Substitutions in a nanobody facing a DUF3224 domain protein

The target is a DUF3224 domain-containing protein from Gammaproteobacteria; the binder is a nanobody of 124 residues, numbered sequentially along its chain.

Target: MKASGTFDINLDPQNDAFAPVGRIIIDKTYLGDLSGSGIGQMISKRTPDGHAAYAAIEEFNGELNGKSGGFTLLHQGLMSADSQQLHIQIIEGSGHGDLVGISGTLDIIQSEQSHSYQLHFELSED
Starting binder: QVQLQQSGGGLVQAGGSLRLSCAASGRTFRTDDMGWFRQAPGKEREFVGGIIWLIRVTTYADSVRGRFTISRDDAKATVYLQMNSLKPEDTAVYYCATGRDSNRFNTVEGYDIWGQGTQVTVSS

Co-folded model of the target and the binder:
């Protein structure tokens, strides 16, 4: 199954005294087939040559096609000037409410004027 | 080495719109954060919004969210700030900046290179 829409994002950098990598709190508002909030934490590292990686845990709460509940996303990202390799997946067993048994992956679709997503998901009912 | 040339700005009545431009020379936006800041008289320079290279998103301060939009044209190495529904509180000198510390993207300290500043005045 597919769900699509857009999101707005707020980022809140943190100052961790003895951590070698940066940490940012992510606060998304999902619009469209997902409707609700995604709150998470991201850690990252940038090399001098302009390569970077990030990892994040994001918790969605709201509605998916009118079904109320939530789930947790795991992000893995590898970045360079010429590429973005991004893998975002629902942590199995994280679904709650009407979304118990959800699994799938999330794609981020970049455009100049908006941040779009496509969720490819399954609900294991029956 | 890298220079940021700002243009746009001026006087506008409340409810109006302006578009600011920030053109880079000497390097590309490919691995840089691009930020917009503003400074009202007697206040510290504050983050308005930016393009965060690390995760390829645009983000905004709460005071301007929904009214301001940042975009870029990579062919022209130019970043724009479209300001709609302007309020007298938006009156400030606006600065663009580039930096490579995405973990401090919303602070002055996260940016190395600054544009010259552009006055925006919103009359009531």
């Amino acid at each position: 199954m597919k769900a699509s829409g857009t999101f707005d994002i707020n980022l809140d950098p943190q100052n961790d005294a003895f951590a070698p990598v940066g940490r940012i709190i992510i606060d998304k508002t999902y619009l469209g087939d997902l409707s609700g909030s995604g709150i998470g934490q991201m850690i990252s590292k940038r090399t001098p040559d302009g390569h970077a990686a990030y990892a994040a845990i994001e918790e969605f709460n709201g509605e998916l096609n009118g079904k109320s509940g939530g789930f947790t996303l795991l992000h893995q990202g590898l970045m360079s000037a010429d590429s973005q390799q991004l893998h975002i997946q629902i942590i199995e067993g994280s679904g709650h409410g009407d979304l118990v048994g959800i699994s799938g992956t999330l794609d981020i679709i970049q455009s100049e004027q908006s941040h779009s997503y496509q969720l490819h998901f399954e609900l294991s009912e029956d | 080495q890298v220079q940021l040339q700002q243009s746009g700005g001026g006087l506008v009545q409340a409810g109006g719109s302006l578009r600011l431009s920030c053109a880079a020379s000497g390097r590309t936006f490919r691995t840089d954060d691009m930020g917009w800041f503003r400074q009202a008289p007697g206040k510290e320079r504050e983050f308005v919004g930016g393009i965060i290279w690390l995760i390829r998103v645009t983000t905004y301060a709460d005071s301007v969210r929904g009214r301001f939009t940042i975009s870029r044209d990579d062919a022209k190495a130019t970043v724009y700030l479209q300001m709609n529904s302007l309020k007298p509180e938006d009156t400030a000198v606006y600065y663009c900046a580039t930096g490579r510390d995405s973990n401090r993207f919303n602070t002055v300290e996260g940016y190395d290179i600054w544009g010259q500043g552009t006055q925006v005045t919103v009359s009531s």

All structures and outcomes here are computed, not measured, and whether any of these designs really binds is unknown.

The site lies mostly on the target's strands. Apolar target residues (I9, L11, P13, I24, M42, Y54, M79, L86, I108) mix with polar or charged ones (S44, R46, Q84, Q110, H115), and a nearby loop adds E112 and Q113. In the starting design CDR2 does most of the work: binder I52, L54, I55 and V57 lie on apolar patches, while R56 hydrogen-bonds to the target's backbone. CDR1 reaches target R46 and D82, and CDR3 covers L11 and P13. Each candidate below is compared with the current lead, which at first is the starting design.

1. Candidate 1 carries two substitutions, I to V at position 52 in CDR2 and F to M at position 105 in CDR3. It scores level with the current lead, which stays. Before and after, residue 52 rests on target L11, and residue 105 on L11 and P13. Both newcomers are apolar, which probably explains why so little changes.

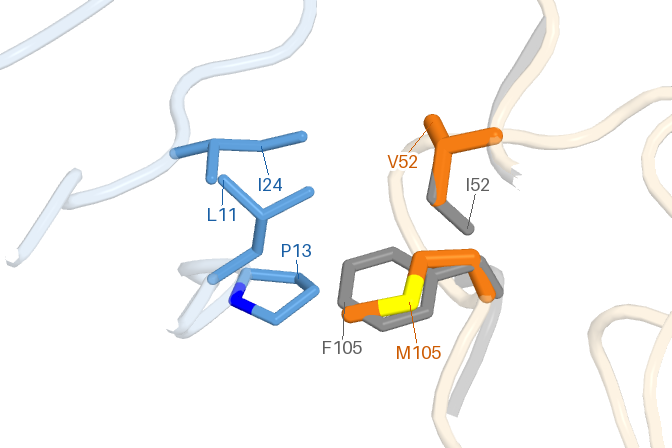
Close-up of I52V and F105M, with the old side chains in gray, the new ones in orange and target residues L11, P13 and I24 in blue. Only one of the repeated predictions is pictured each time, with dashes for its possible hydrogen bonds; the text counts only contacts that most of the models share.

2. Candidate 2 carries one substitution, I to W at position 52 in CDR2. It is a poorer predicted binder, so the current lead stays. W52 covers more of the target than I52 did, touching I24 and M42 as well as L11. However, binder L54 loses M42 and I55 loses L11. The larger ring system may be crowding its neighbors.

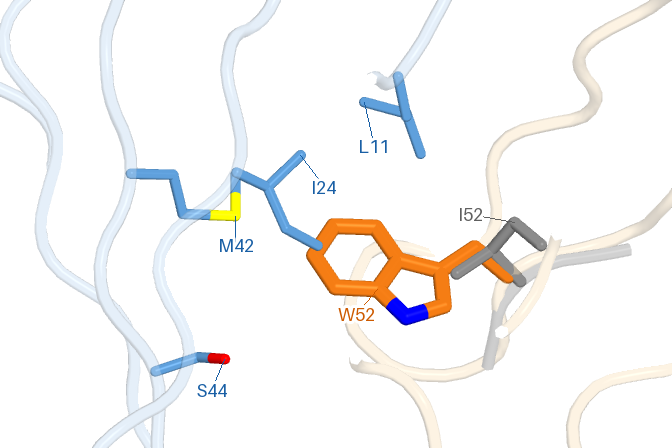
Close-up of I52W with target residues L11, I24, M42 and S44.

3. Candidate 3 carries L to S at position 54 and V to P at position 57, both in CDR2. It scores far below the current lead, which stays. L54 lies against target M42 and S44; S54 makes only glancing contacts. P57 keeps I9 and gains L11 but gives up H115. Losing a sizeable apolar side chain at 54 is a likely part of the cost, though the two changes are not separated.

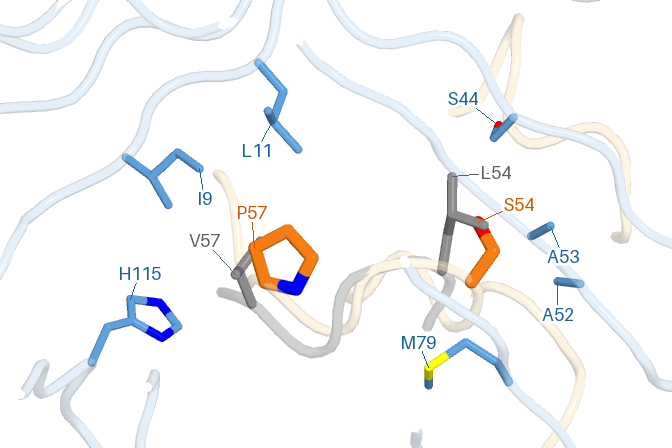
Close-up of L54S and V57P with target residues I9, L11, S44, A52, A53, M79 and H115.

4. Candidate 4 carries T to E at position 31 in CDR1. No real change is predicted, and the current lead stays. T31 hydrogen-bonds to target R46 through both its backbone and its side chain, and sits against A81. E31 keeps the backbone bond and the A81 contact but not the side-chain bond, which therefore seems to matter little here.

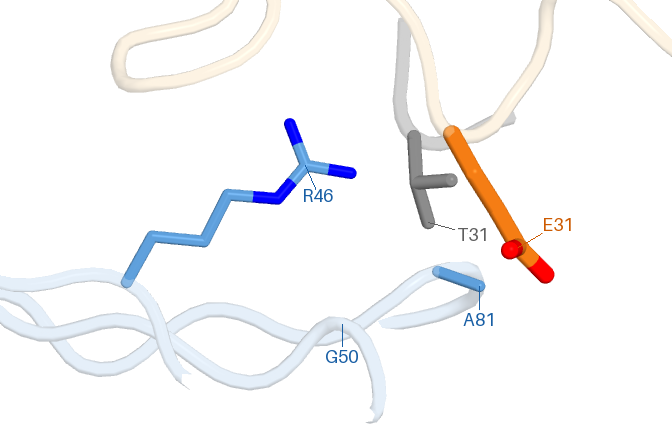
Close-up of T31E with target residues R46, G50 and A81.

5. Candidate 5 carries L to H at position 54 and V to E at position 57, both in CDR2. It is inferior by the score, and the current lead stays. H54 exchanges contact with target M42 and S44 for a hydrogen bond to S44. E57 still touches I9 and H115, adds F7 and hydrogen-bonds to H115. These polar gains may not repay the apolar contact lost at 54, but the pair cannot be untangled.

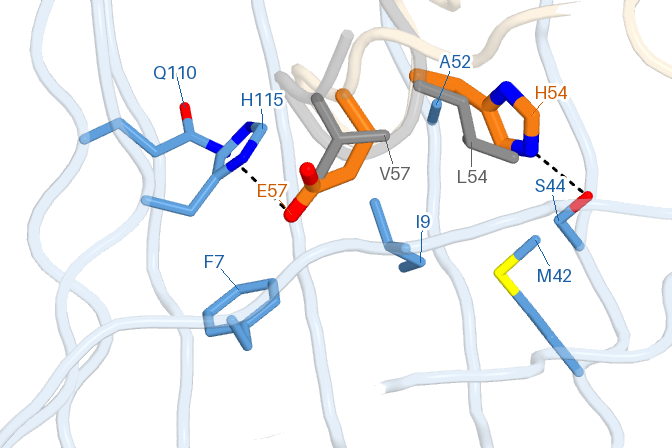
Close-up of L54H and V57E with target residues F7, I9, M42, S44, A52, Q110 and H115.

6. Candidate 6 carries T to S at position 31 in CDR1 and L to A at position 54 in CDR2. Together they are expected to hurt binding, and the current lead stays. S31 keeps only the backbone hydrogen bond to target R46. A54 no longer reaches M42 or S44 and merely grazes A52, Y54 and M79. Alanine is apolar but small, so lost reach at 54 is a plausible reason.

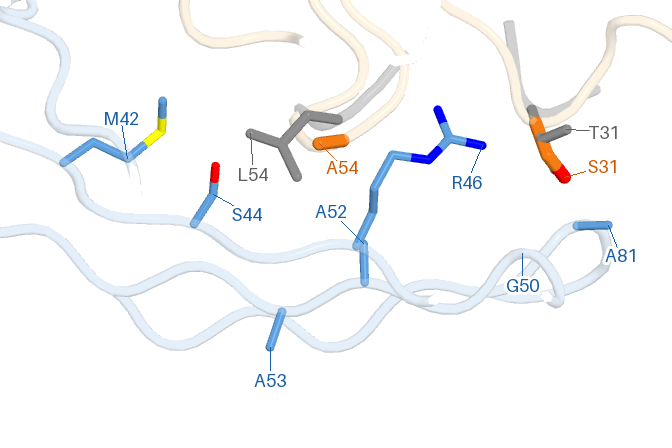
Close-up of T31S and L54A with target residues M42, S44, R46, G50, A52, A53 and A81.

7. Candidate 7 carries I to F at position 52 in CDR2 and R to G at position 104 in CDR3. It is a better predicted binder and becomes the current lead. F52 touches target L11, I24 and M42, where I52 touched only L11. Position 104 has no steady contact before or after. Binder D33 gains a salt bridge with R46, while T31 loses its hydrogen bonds there. W52 made the same three contacts without benefit, so contacts alone do not explain the result; F's smaller size may suit the site better, and the share owed to R104G is unknown.

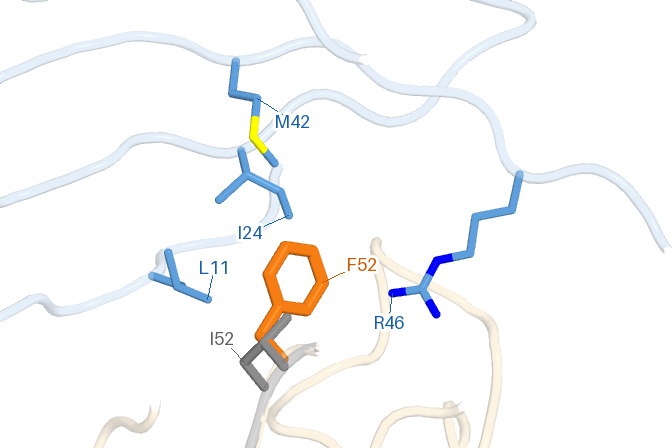
Close-up of I52F with target residues L11, I24, M42 and R46.

8. Candidate 8 carries W to R at position 53 in CDR2 and N to L at position 103 in CDR3. It scores about the same as the current lead, which stays. The pose shifts. W53 sat on target A52, M79 and S80; R53 keeps M79 and gains a hydrogen bond from its backbone to Q84. L103 moves onto M42, giving up N103's hydrogen bonds to the backbone of Q14 and R23. Gains and losses may simply cancel.

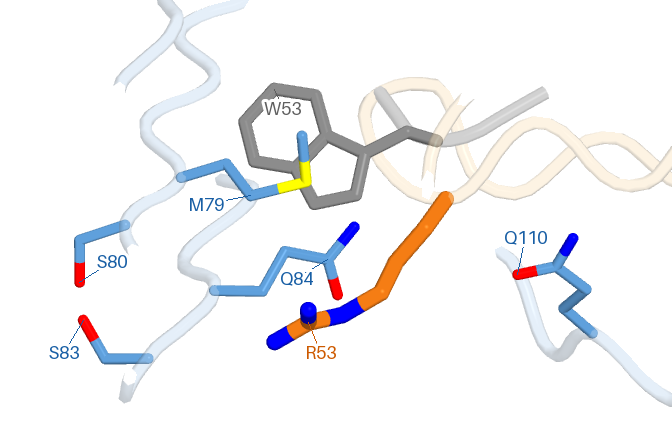
Close-up of W53R, the old binder laid onto the new pose, with target residues M79, S80, S83, Q84 and Q110.

9. Candidate 9 carries N to V at position 106 in CDR3. It is predicted to diminish binding, and the current lead stays. N106 rests on target P13, whereas V106 has no steady contact. Elsewhere, D33 loses its salt bridge with R46 and F52 loses I24, though T31 regains its hydrogen bonds to R46. The lost charge pairing is one possible reason.

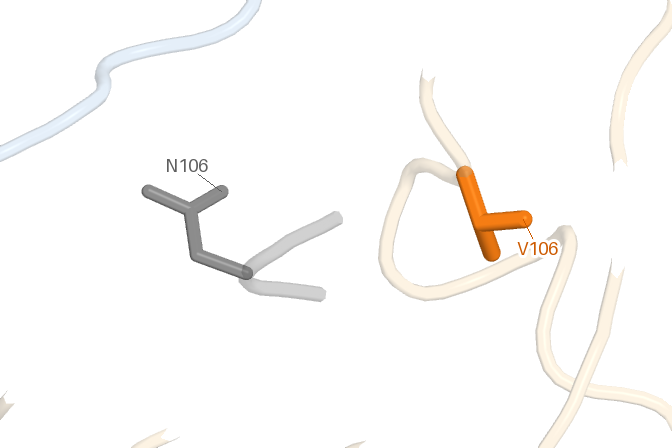
Close-up of N106V, the old binder laid onto the new pose, with no target residue close enough to be drawn.

10. Candidate 10 carries D to W at position 33 in CDR1 and T to Q at position 58 in CDR2. It scores far below the current lead, which stays. D33 pairs with target R46; W33 only grazes it. Q58 keeps the backbone hydrogen bond to H115 and adds side-chain bonds to H115 and the backbone of S111, yet the pose shifts. Replacing a negative charge facing R46 with a neutral ring is a likely problem, though not an isolated one.

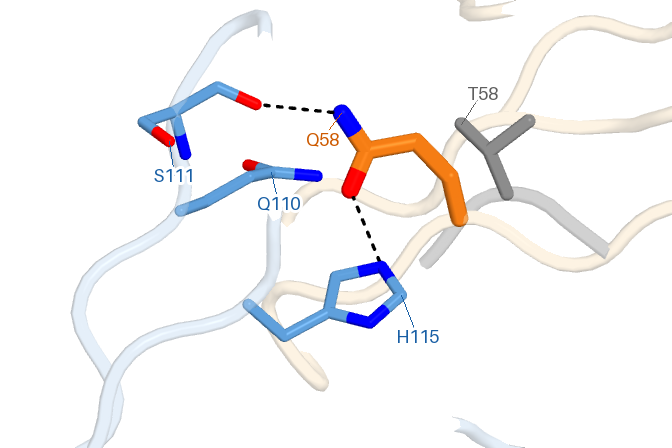
Close-up of T58Q with target residues Q110, S111 and H115.

11. Candidate 11 carries D to S at position 32 in CDR1 and I to K at position 55 in CDR2. A large loss is predicted, and the current lead stays. D32 has no steady contact, while I55 sits against target M42 and Y54. The new complex is not modelled with enough certainty to read its contacts. A charged lysine is probably a poor match for that apolar patch.

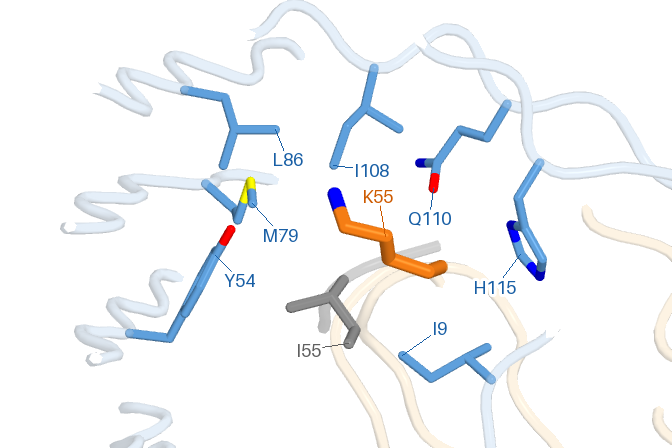
Close-up of I55K with target residues I9, Y54, M79, L86, I108, Q110 and H115.

12. Candidate 12 carries T to S at position 31 in CDR1 and F to Y at position 105 in CDR3. It is the poorer predicted binder, and the current lead stays. S31 loses firm contact with target G50 and A81. Y105 keeps L11, adds P13 and hydrogen-bonds to the backbone of L11. Meanwhile L54 loses R46 and A52. The local gains at 105 do not explain the lower score.

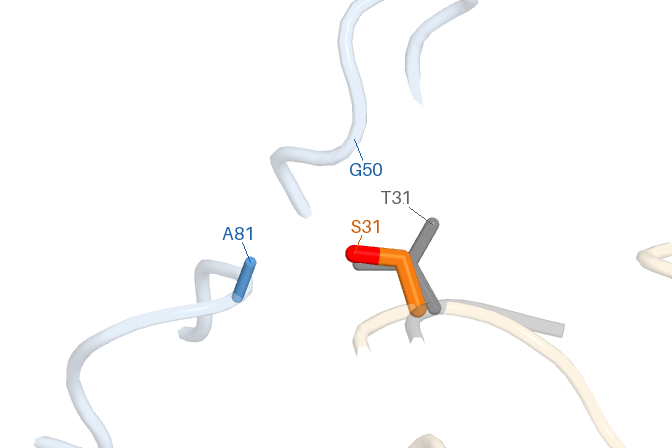
Close-up of T31S with target residues G50 and A81.

13. Candidate 13 carries I to S at position 55 in CDR2. It is predicted to diminish binding greatly, and the current lead stays. I55 rests on target M42 and Y54; S55 only brushes L11, Q110 and H115, and the pose shifts. This substitution stands alone, so the loss belongs to position 55. A small polar side chain likely cannot replace the apolar contact.

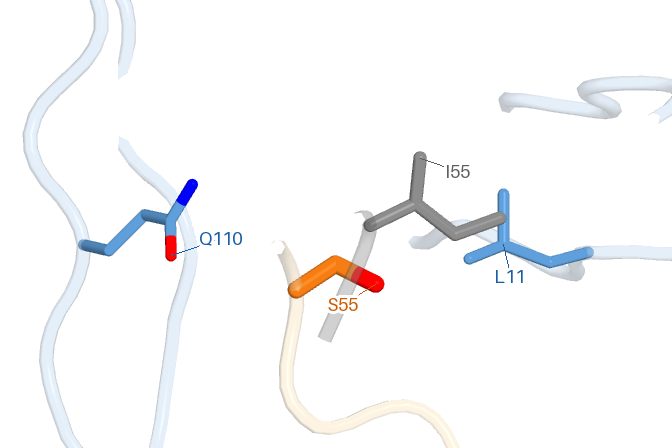
Close-up of I55S, the old binder laid onto the new pose, with target residues L11 and Q110.

14. Candidate 14 carries W to R at position 53 in CDR2. It scores above the current lead and replaces it. W53's contacts with target A52, M79 and S80 give way to a backbone hydrogen bond to Q84. In the shifted pose L54 gains A53, M79 and its own backbone bond to Q84, while R30 loses its salt bridge with D82. Better apolar contact by L54 may be the reason. Candidate 8 shares much of this, so its L103 may have offset the benefit.

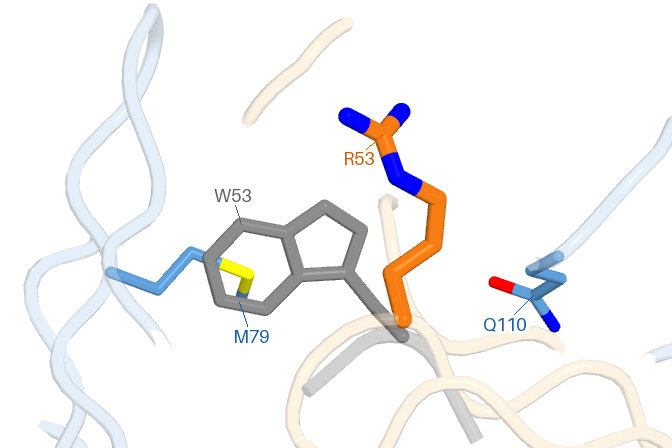
Close-up of W53R, the old binder laid onto the new pose, with target residues M79 and Q110.

15. Candidate 15 carries R to Q at position 56 in CDR2. It is far inferior by the score, and the current lead stays. R56 hydrogen-bonds to target Q84 and the backbone of I108, and lies along Q84, L86 and I108. Q56 keeps only the contact with Q84 and L86. Framework contacts from S71 to Q113 and R72 to E112 also go. The shorter, uncharged side chain probably cannot do arginine's double duty.

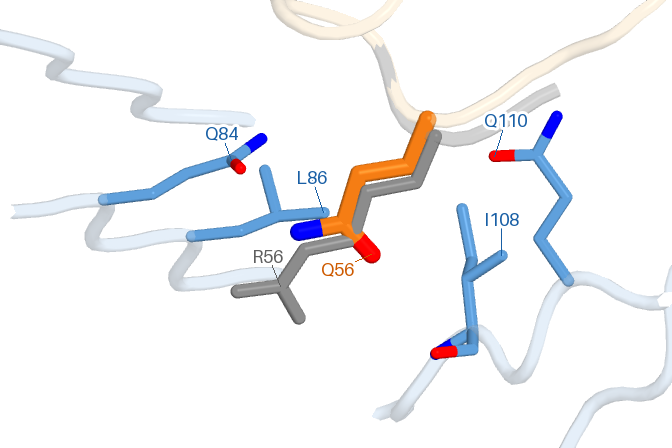
Close-up of R56Q with target residues Q84, L86, I108 and Q110.

16. Candidate 16 carries R to M at position 56 in CDR2 and N to Y at position 103 in CDR3. It is expected to hurt binding badly, and the current lead stays. M56 still touches target Q84 and L86 but has no hydrogen bonds. Y103 gains several, to the backbone of Q14, N15 and D16. Methionine's inability to replace arginine's polar contacts is a likely factor, though Y103 may contribute.

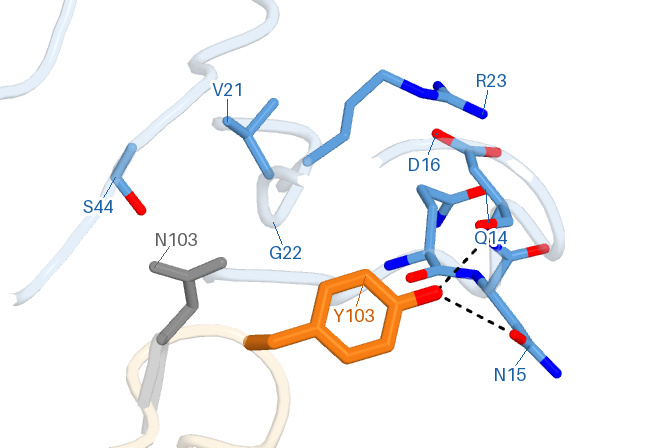
Close-up of N103Y with target residues Q14, N15, D16, V21, G22, R23 and S44.

17. Candidate 17 carries G to S at position 99 and N to V at position 106, both in CDR3. It is predicted to boost binding and becomes the current lead. Residue 99 only grazes target R46 before and after. N106 hydrogen-bonds to the backbone of L11 and touches P13; V106 rests on both. D101 also gains P48, and N103 a hydrogen bond to R46. Apolar V106 may suit L11 and P13, but unlike in candidate 9 it now makes contact, and it comes with S99.

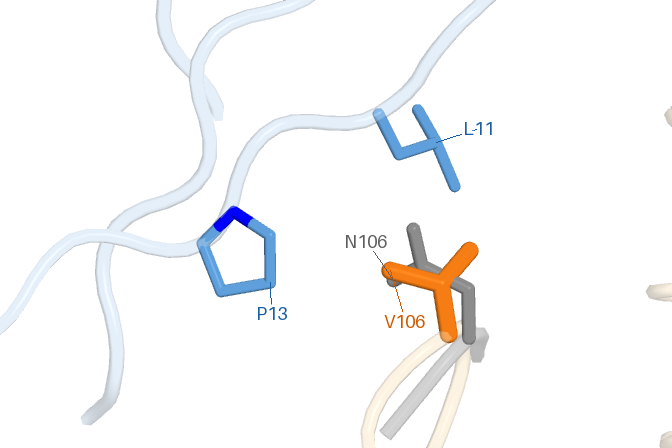
Close-up of N106V with target residues L11 and P13.

18. Candidate 18 carries L to Y at position 54 in CDR2 and F to I at position 105 in CDR3. It scores far below the current lead, which stays. Y54 gains a hydrogen bond to target S44 but loses A53 and the backbone bond to Q84. I105 keeps L11 and I24 but loses M42. Framework contacts with E112 and Q113 vanish too. The bulkier, more polar Y54 may fit poorly, but the two changes are not separated.

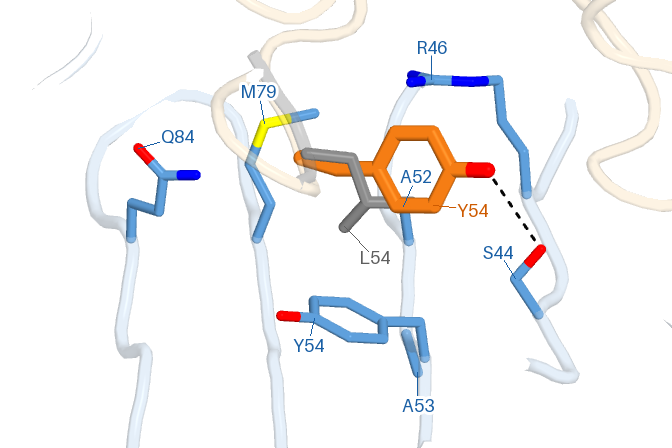
Close-up of L54Y with target residues S44, R46, A52, A53, Y54, M79 and Q84.

The overall best is candidate 17, which is predicted to be far superior to the starting design. It differs by I52F, W53R, G99S, R104G and N106V.

Final binder: QVQLQQSGGGLVQAGGSLRLSCAASGRTFRTDDMGWFRQAPGKEREFVGGIFRLIRVTTYADSVRGRFTISRDDAKATVYLQMNSLKPEDTAVYYCATSRDSNGFVTVEGYDIWGQGTQVTVSS

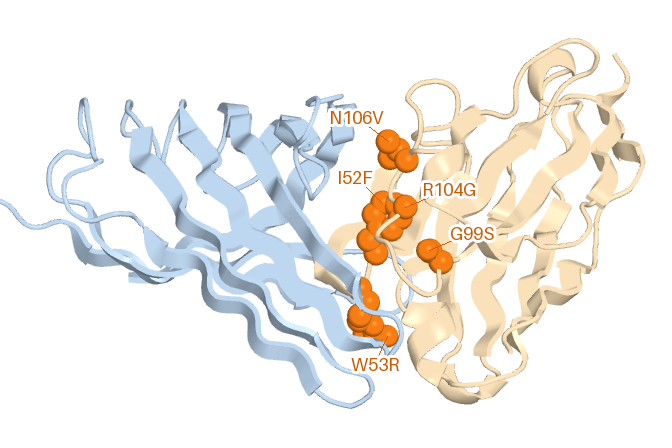
The whole final complex, target in pale blue and binder in pale orange, with the side chains that differ from the start as orange spheres.

What this target wants from a binder

The predictions favor an apolar CDR2 anchored by one arginine. Position 55 needs an apolar side chain against target M42 and Y54: serine alone is costly. Position 56 needs arginine, for its hydrogen bonds to Q84 and the backbone of I108 as well as its contact along L86. Leucine looks best at 54, since S, H, A and Y all score lower, though always with a partner substitution. At 52, phenylalanine is favored over tryptophan, with some credit possibly due to R104G. At 53, arginine is favored over tryptophan, although its listed bond comes from the backbone.

Elsewhere the lessons are softer. An acidic residue at 33 suits target R46. Phenylalanine at 105 covers L11, I24 and M42; methionine seems tolerated, while Y and I appear only in lower-scoring pairs. Valine at 106 is favored only where it reaches L11 and P13, and then alongside S99. Position 31 tolerates glutamate.

Avoid polar or charged side chains facing M42 and Y54, avoid giving up the arginine at 56, and do not assume that an added hydrogen bond repays lost apolar contact.